Biochemist: The target is a SAICAR synthetase/ADE2 N-terminal domain-containing protein from Bilateria.

Target sequence: MFGIKTHFIRKQDDKSFVARNCAMVPIEWVTRRIATGSFLKRNPGVNEGYRFCPPKLETFYKDDANHDPQWSTEQLIEAKLKCGSVTIGPEEVQIMLRTTRTVFEILEKAWASLNCSLIDMKVEYGVDLQTGVAHSSYPEAPVGL

Starting minibinder: MRIFVDVTYADRRGKIRNVSEELDVDSSVLFNMELEDLLRELAKRMRSKYLAEIVKEYAEERR

Here is the predicted structure of the unmutated complex.
């Protein structure tokens, strides 16, 4: 629980705002253009450098004790993860999948303009914590992340 | 909503590099801007970090 916050506090060396507290969705959303690293260890028989067309999307549950097992989309939905006041259900999973895909597409094009090639990308999402101090208010923002 | 992005890439010399950034998106900001515009700004920040690294490396190579 306490380790989540230390990863999300931004440094003040750029134009970013001071980080707000958030509840992290404990999933690592990985998109791969090129087969390298841990993918090859999990998938013997795939040649290093194999190019995925379209890019391959993988999701891992962040659980250091169990070496971050890979989860299917169905496992994500069935887990009904709770992050702050938000439950991560089918709609939330689809939004995060689509967003992850879009991030990769935009970043891959941006790097290609510099003659650089994306290999893989890792994304994590955080849900803003409700400020329930004196007001005990619930977020009115759409659950659709 | 916070989006943390970590990218591994090959630069034009083939060197493997890594860069990370985050995007903080409020519900009100989402309604005022398309998500793609926010992601393009994120990409600019990440590319700037790469370019800054390259400038430093070229300067060191010339010493």
């Amino acid at each position: 629980m306490f380790g989540i916050k230390t990863h999300f506090i931004r440094k003040q060396d750029d134009k970013s705002f001071v980080a707000r507290n958030c509840a992290m969705v404990p999933i690592e959303w990985v998109t791969r253009r090129i087969a390298t690293g841990s993918f090859l260890k999990r998938n013997p028989g795939v040649n290093e450098g194999y190019r995925f067309c379209p890019p391959k999307l993988e999701t891992f549950y962040k659980d250091d004790a169990n070496h971050d097992p890979q989860w299917s989309t169905e496992q994500l939905i069935e887990a009904k993860l709770k992050c702050g006041s938000v439950t991560i259900g089918p709609e939330e999973v689809q939004i995060m999948l689509r967003t992850t895909r879009t991030v990769f597409e935009i970043l891959e094009k941006a790097w290609a303009s510099l003659n650089c090639s994306l290999i893989d990308m890792k994304v994590e999402y955080g849900v803003d914590l409700q400020t329930g101090v004196a007001h005990s208010s619930y977020p009115e923002a759409p659950v659709g992340l | 909503m916070r989006i943390f992005v970590d990218v591994t890439y090959a630069d034009r010399r083939g060197k493997i590099r890594n860069v990370s950034e985050e995007l903080d998106v409020d519900s009100s900001v989402l309604f005022n801007m398309e998500l793609e515009d926010l992601l393009r700004e994120l990409a600019k920040r990440m590319r700037s970090k790469y370019l800054a690294e390259i400038v430093k490396e070229y300067a060191e190579e010339r010493r």

Structural biologist: Every structure and effect here comes from comparing computed models, with nothing measured.

Biochemist: E36V in the binder: good idea or bad idea for binding?

Structural biologist: Good idea; predicted affinity rises, making this the incumbent. E36, in the binder's first helix, lies against target I106, which valine only grazes. The benefit may come from removing a charge beside a hydrophobic surface.

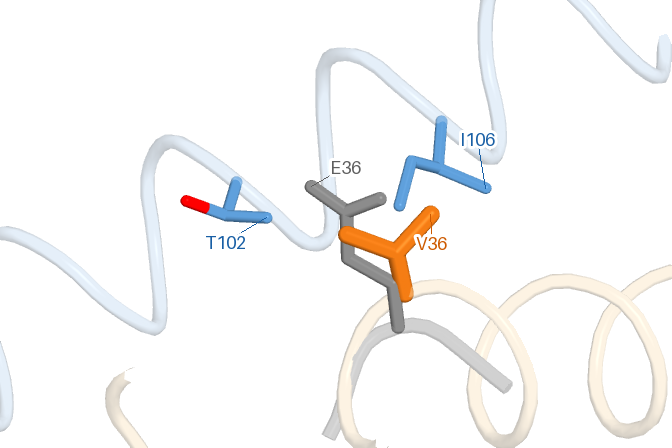
E36V near target T102 and I106, with the old side chain gray, the new one orange and target residues blue. Dashes in these pictures mark polar contacts in a single prediction; a bond that most other predictions lack is treated as absent in the text.

Biochemist: Is binding worse or better with D6N, Y9K, E21H and Y50R?

Structural biologist: Much worse in the model, and the pose differs. Binder position 6 switches its backbone pairing from target K122 to I119 and D120. Both replaced tyrosines lose target W111, which H21 now meets. Trading aromatics for charges on that hydrophobic patch is a plausible cause.

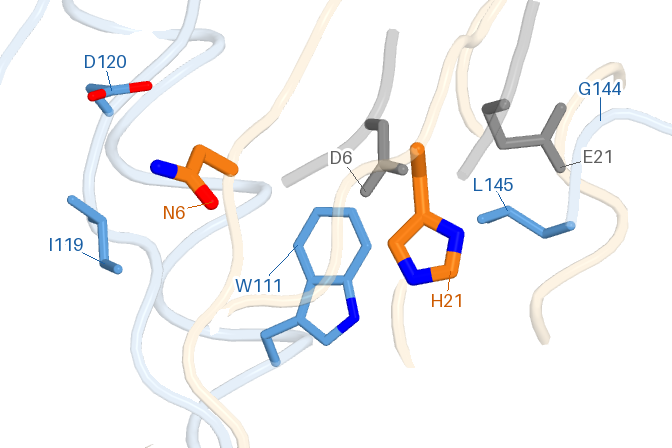
D6N and E21H, with the old binder laid onto the new pose, near target W111, I119 and D120.

Biochemist: Is binding preserved, improved or reduced following L38R and R47V?

Structural biologist: Improved, by prediction, so both are carried forward. Helix position 38 has no steady target contact either way. V47 gives up arginine's hydrogen bonds to target A110 and S113 but keeps W111 and L114. A compact hydrophobe may suit them, though neither substitution is isolated.

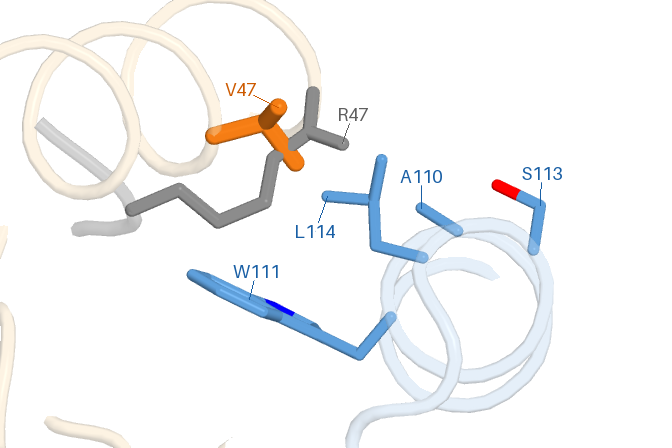
R47V beside target A110, W111, S113 and L114.

Biochemist: Would the binder bind better or worse after R2P, L35R, L39Y and V47S?

Structural biologist: Far worse, the prediction says, with a shifted pose. P2 keeps the backbone bond to target G126. In the helix, R35 loses a faint touch on target T99, Y39 loses T102 and I106, and S47 loses L114. Disrupted helix packing could explain it.

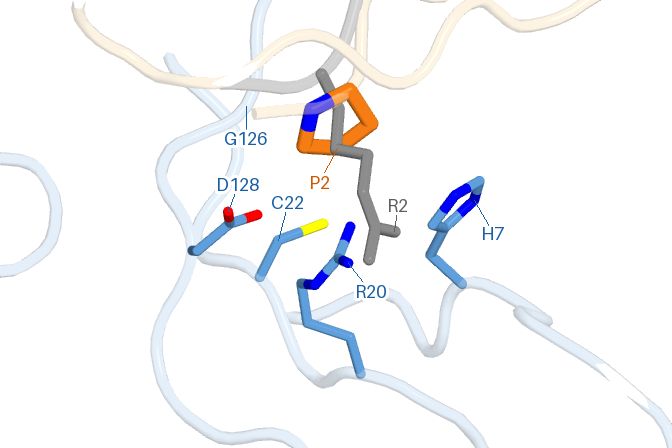
R2P near target R20, C22 and G126.

Biochemist: Should I expect F31E to boost binding?

Structural biologist: No, expect no change. This binder loop residue keeps target I95 and trades Y138 and P142 for a salt bridge with R98, perhaps an even exchange. The incumbent stays.

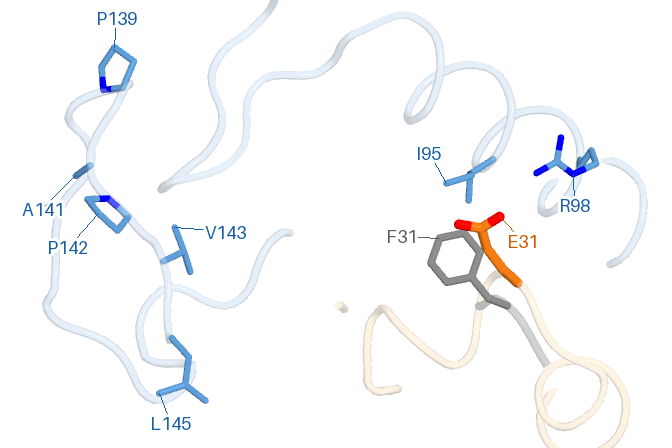
F31E near target I95, R98 and P142.

Biochemist: Is Y9R with L39H an upgrade over the incumbent?

Structural biologist: No, it's a steep predicted downgrade, with no reliable placement of the binder. In the incumbent, Y9 rests on target W111 and L118, and L39 on T102, V103 and I106. Polar replacements probably suit these largely hydrophobic sites poorly.

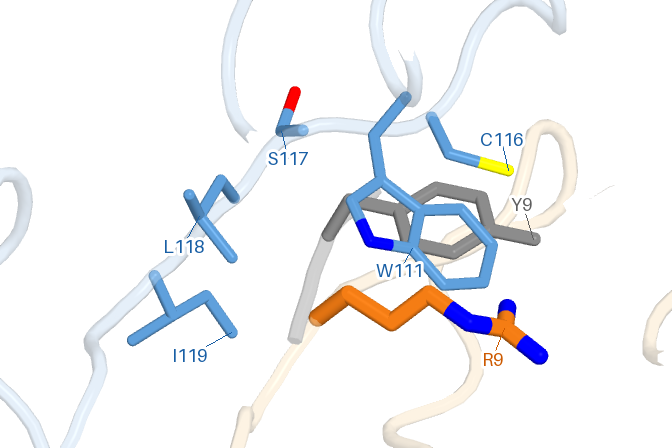
Y9R with target W111 and L118.

Biochemist: Y9A and M46I: good idea or bad?

Structural biologist: Bad; modelled binding drops sharply. A9, in the first strand, still reaches target W111 and L118, and helix residue I46 keeps L107 and adds W111. Alanine buries much less surface than tyrosine, which may matter, but M46I could contribute.

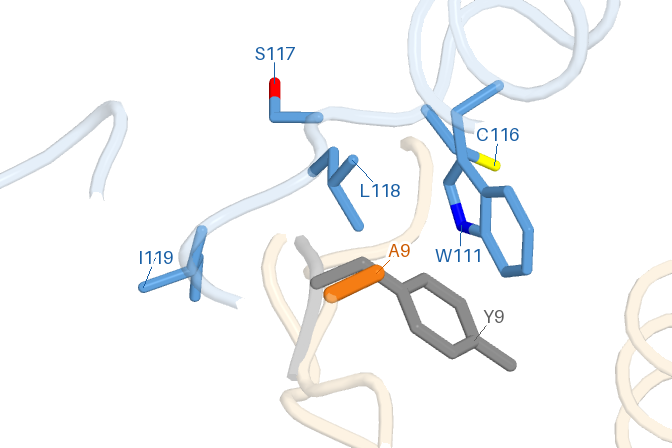
Y9A beside target W111 and L118.

Biochemist: Worse or better with D6N and F31E?

Structural biologist: Neither; predicted binding is unchanged. N6 keeps the backbone bond to target K122, and E31 retains I95. That makes D6N an unlikely cause of the earlier change of pose.

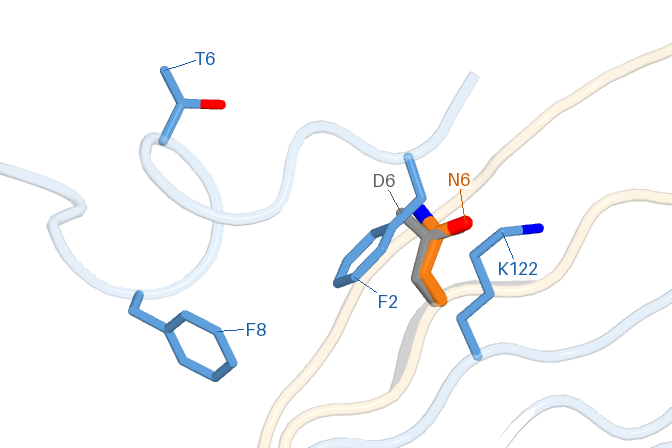
D6N near target F2 and K122.

Biochemist: Is binding preserved, improved or reduced following I3S, V5G, N32W and L35F?

Structural biologist: Greatly reduced in the prediction, which finds no trustworthy arrangement. The incumbent's I3 sits against target Y125, and V5 against V103, M121 and V123, while N32 and L35 make little or no contact. Stripping those strand side chains, and adding flexible glycine, could undermine the pairing.

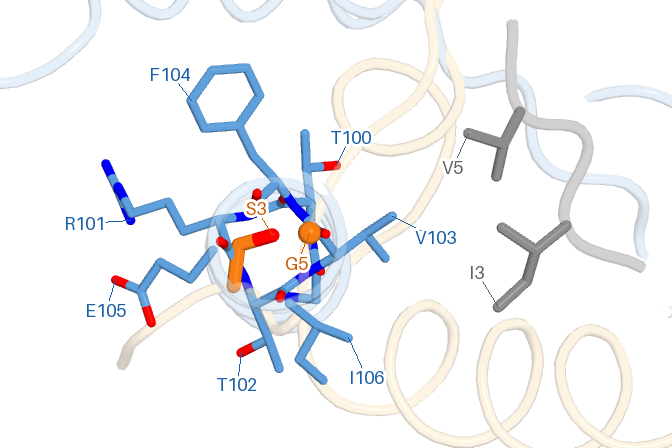
V5G and I3S, with the variant laid onto the earlier design's pose, near target T99, V103 and I106.

Biochemist: Would it bind better or worse after R2T and D6A?

Structural biologist: Neither, the models look similar. T2 loses target C22 and A6 gains target F2, while their backbone bonds to G126 and K122 persist. These strand positions seem to work mainly through the backbone.

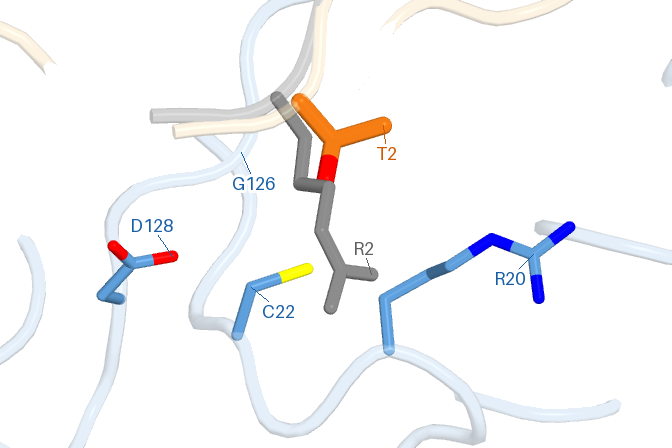
R2T near target C22 and G126.

Biochemist: Should I expect a boost from N18I?

Structural biologist: No, expect about the same binding. N18, in the binder's second strand, only brushes target K5, and isoleucine finds no steady partner.

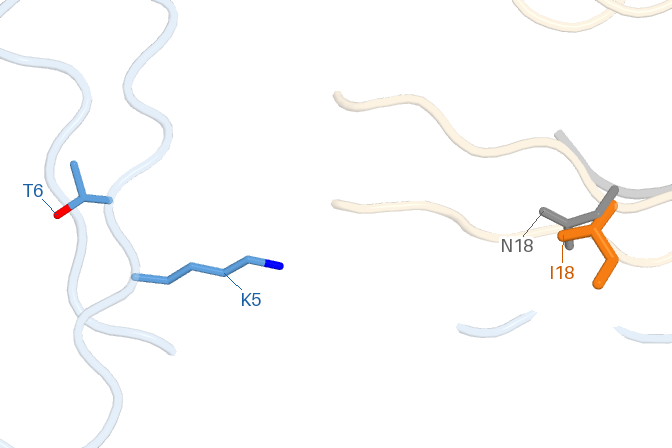
N18I near target K5 and T6.

Biochemist: Are L39W and Y50Q an upgrade?

Structural biologist: No, a large computed downgrade. W39 keeps target V103 and I106, but its bulk may crowd the helices. Q50 loses target L114 and C116 and hardly reaches W111. Either could be responsible.

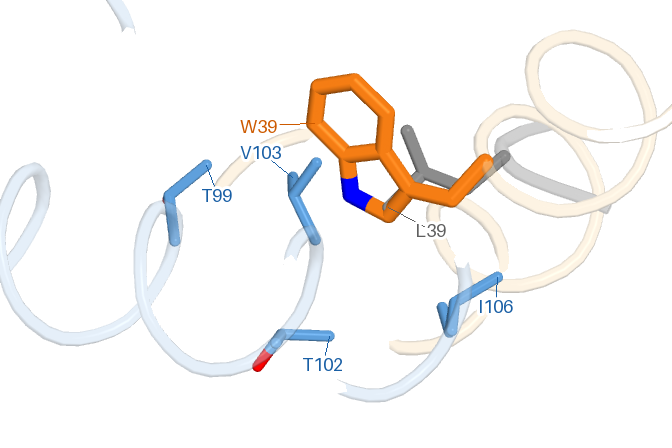
L39W against target T99, T102, V103 and I106.

Biochemist: V7A, R12P, E21D and N32S: good idea or bad?

Structural biologist: Neither, really; predicted binding holds steady. A7 loosens the strand's contact with target M121, while loop residue P12 keeps N115 and adds C116. Binder positions 21 and 32 stay clear of the target.

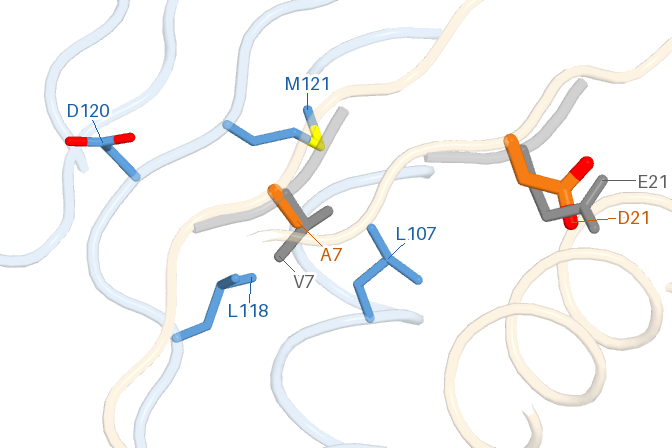
V7A and E21D, with target L107, L118, D120 and M121.

Biochemist: Is binding worse or better with V7H and F31V?

Structural biologist: Predicted to be far worse. H7 gains contacts, including a hydrogen bond to target W111, but binder V5, I16 and V19 lose some. V31 retains only target I95. Since glutamate is tolerated at 31, I suspect histidine is too large or polar for its site.

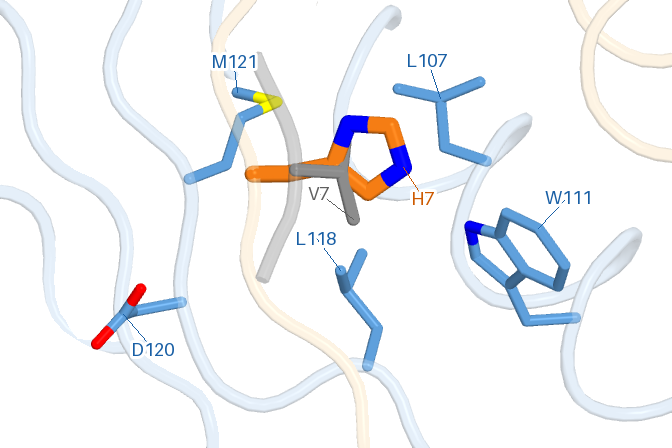
V7H among target L107, W111, L118 and M121.

Biochemist: Preserved, improved or reduced following D6E and V7A?

Structural biologist: Preserved, computationally. E6 maintains the backbone bond to target K122, and A7 lightly touches M121 and its neighbours. Position 7 apparently tolerates a smaller side chain.

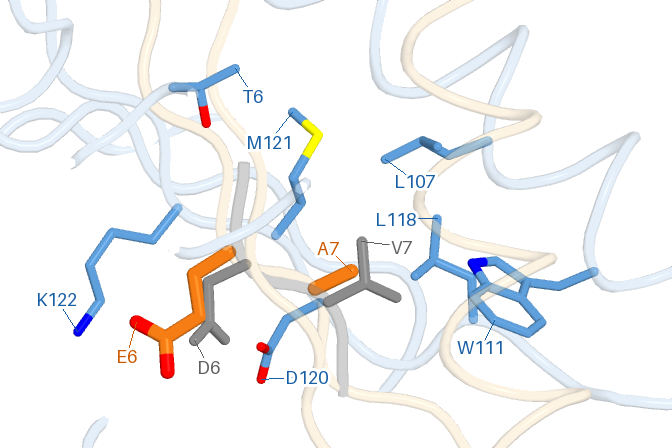
D6E and V7A near target L118, M121 and K122.

Biochemist: Better or worse after D24E?

Structural biologist: Neither, it should be similar. Both acids sit in the binder's second strand near target D128, so any repulsion presumably remains.

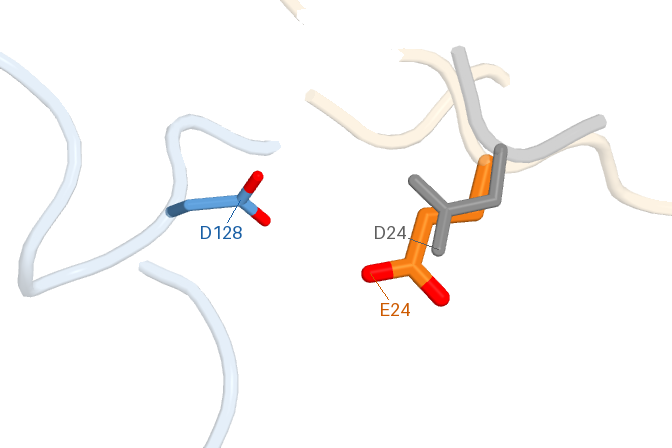
D24E near target D128.

Biochemist: Should I expect R2A, I16T, V19D and V47I to boost binding?

Structural biologist: No, expect little difference. A2 still pairs with target G126, and I47 keeps W111 and L114 while adding A110. T16 loosens from target I119 and D19 leaves W111, suggesting these second-strand contacts are dispensable.

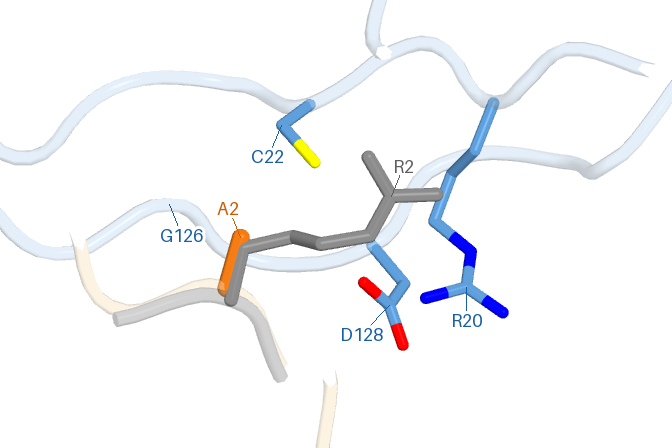
R2A near target C22 and G126.

Biochemist: Is A10L an upgrade over the incumbent?

Structural biologist: No, the model calls it a sideways move. Leucine keeps the strand's backbone bond to target S117 and adds contact with I119, to no evident benefit.

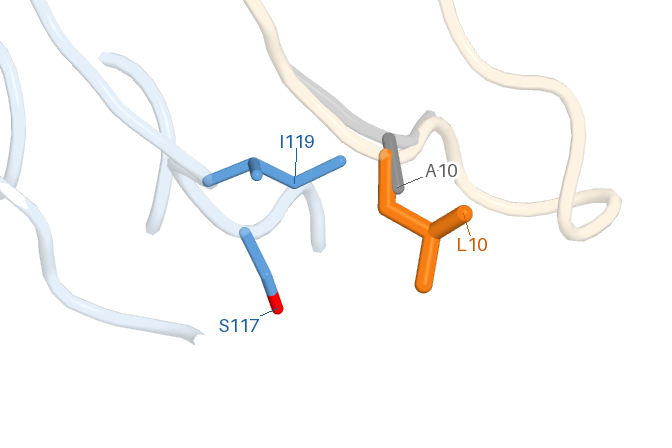
A10L beside target S117 and I119.

Biochemist: D6E, I16T, N18I and L39V: good idea or bad?

Structural biologist: Good; predicted affinity rises, and all four are kept. E6 still pairs with target K122, while T16 and I18 make little or no contact. V39 trades target T102, V103 and I106 for T99 as the pose shifts. The other three each appear in neutral variants, so the smaller residue at 39 may let the helix resettle, though no variant isolates it.

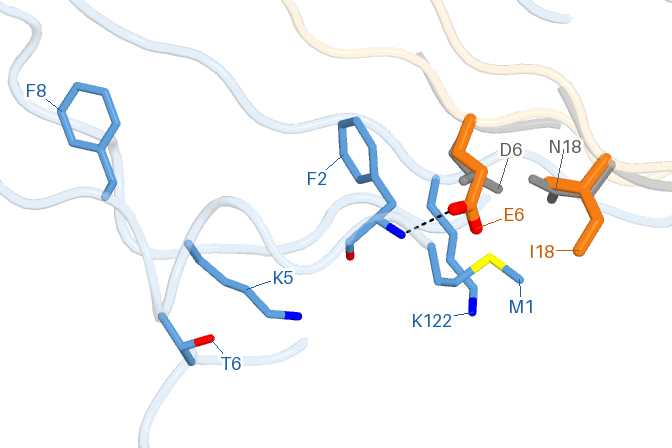
D6E and N18I near target K5, T6 and K122.

Biochemist: Which design comes out best?

Structural biologist: That last variant, carrying D6E, I16T, N18I, E36V, L38R, L39V and R47V. Its interface is confidently modelled, and it is predicted to bind far better than the start.

Final sequence: MRIFVEVTYADRRGKTRIVSEELDVDSSVLFNMELVDRVRELAKRMVSKYLAEIVKEYAEERR

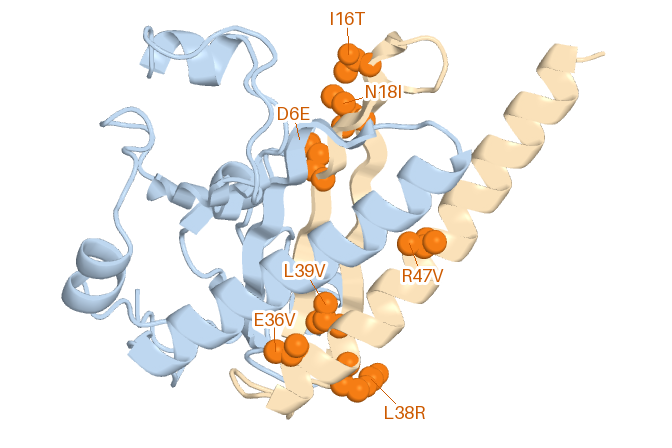
The final complex, with the target pale blue, the binder pale orange and side chains that differ from the start as orange spheres.

Biochemist: So what does this target want from a binder?

Structural biologist: The predictions favor a strand whose even positions, 2 to 10, pair through the backbone with the target strand from G126 to S117. Side chains at 2, 6 and 10 can vary. The alternating positions appear to want hydrophobes: I3 against target Y125, V5 against M121, valine or alanine at 7, and tyrosine at 9 against W111 and L118.

They also favor a binder helix covering the target helix from I95 to L114, with compact hydrophobes at 36, 39 and 47, and Y50 beside target W111. In the final pose, binder F31 nestles among target V86, I88, I95 and M96, while L51, I54 and Y58 gather around target L114.

Avoid stripping the side chains at 3 and 5, replacing either tyrosine at 9 or 50, or putting rings at 7 or 39. Every such variant fares much worse in the models, though each also carries other substitutions.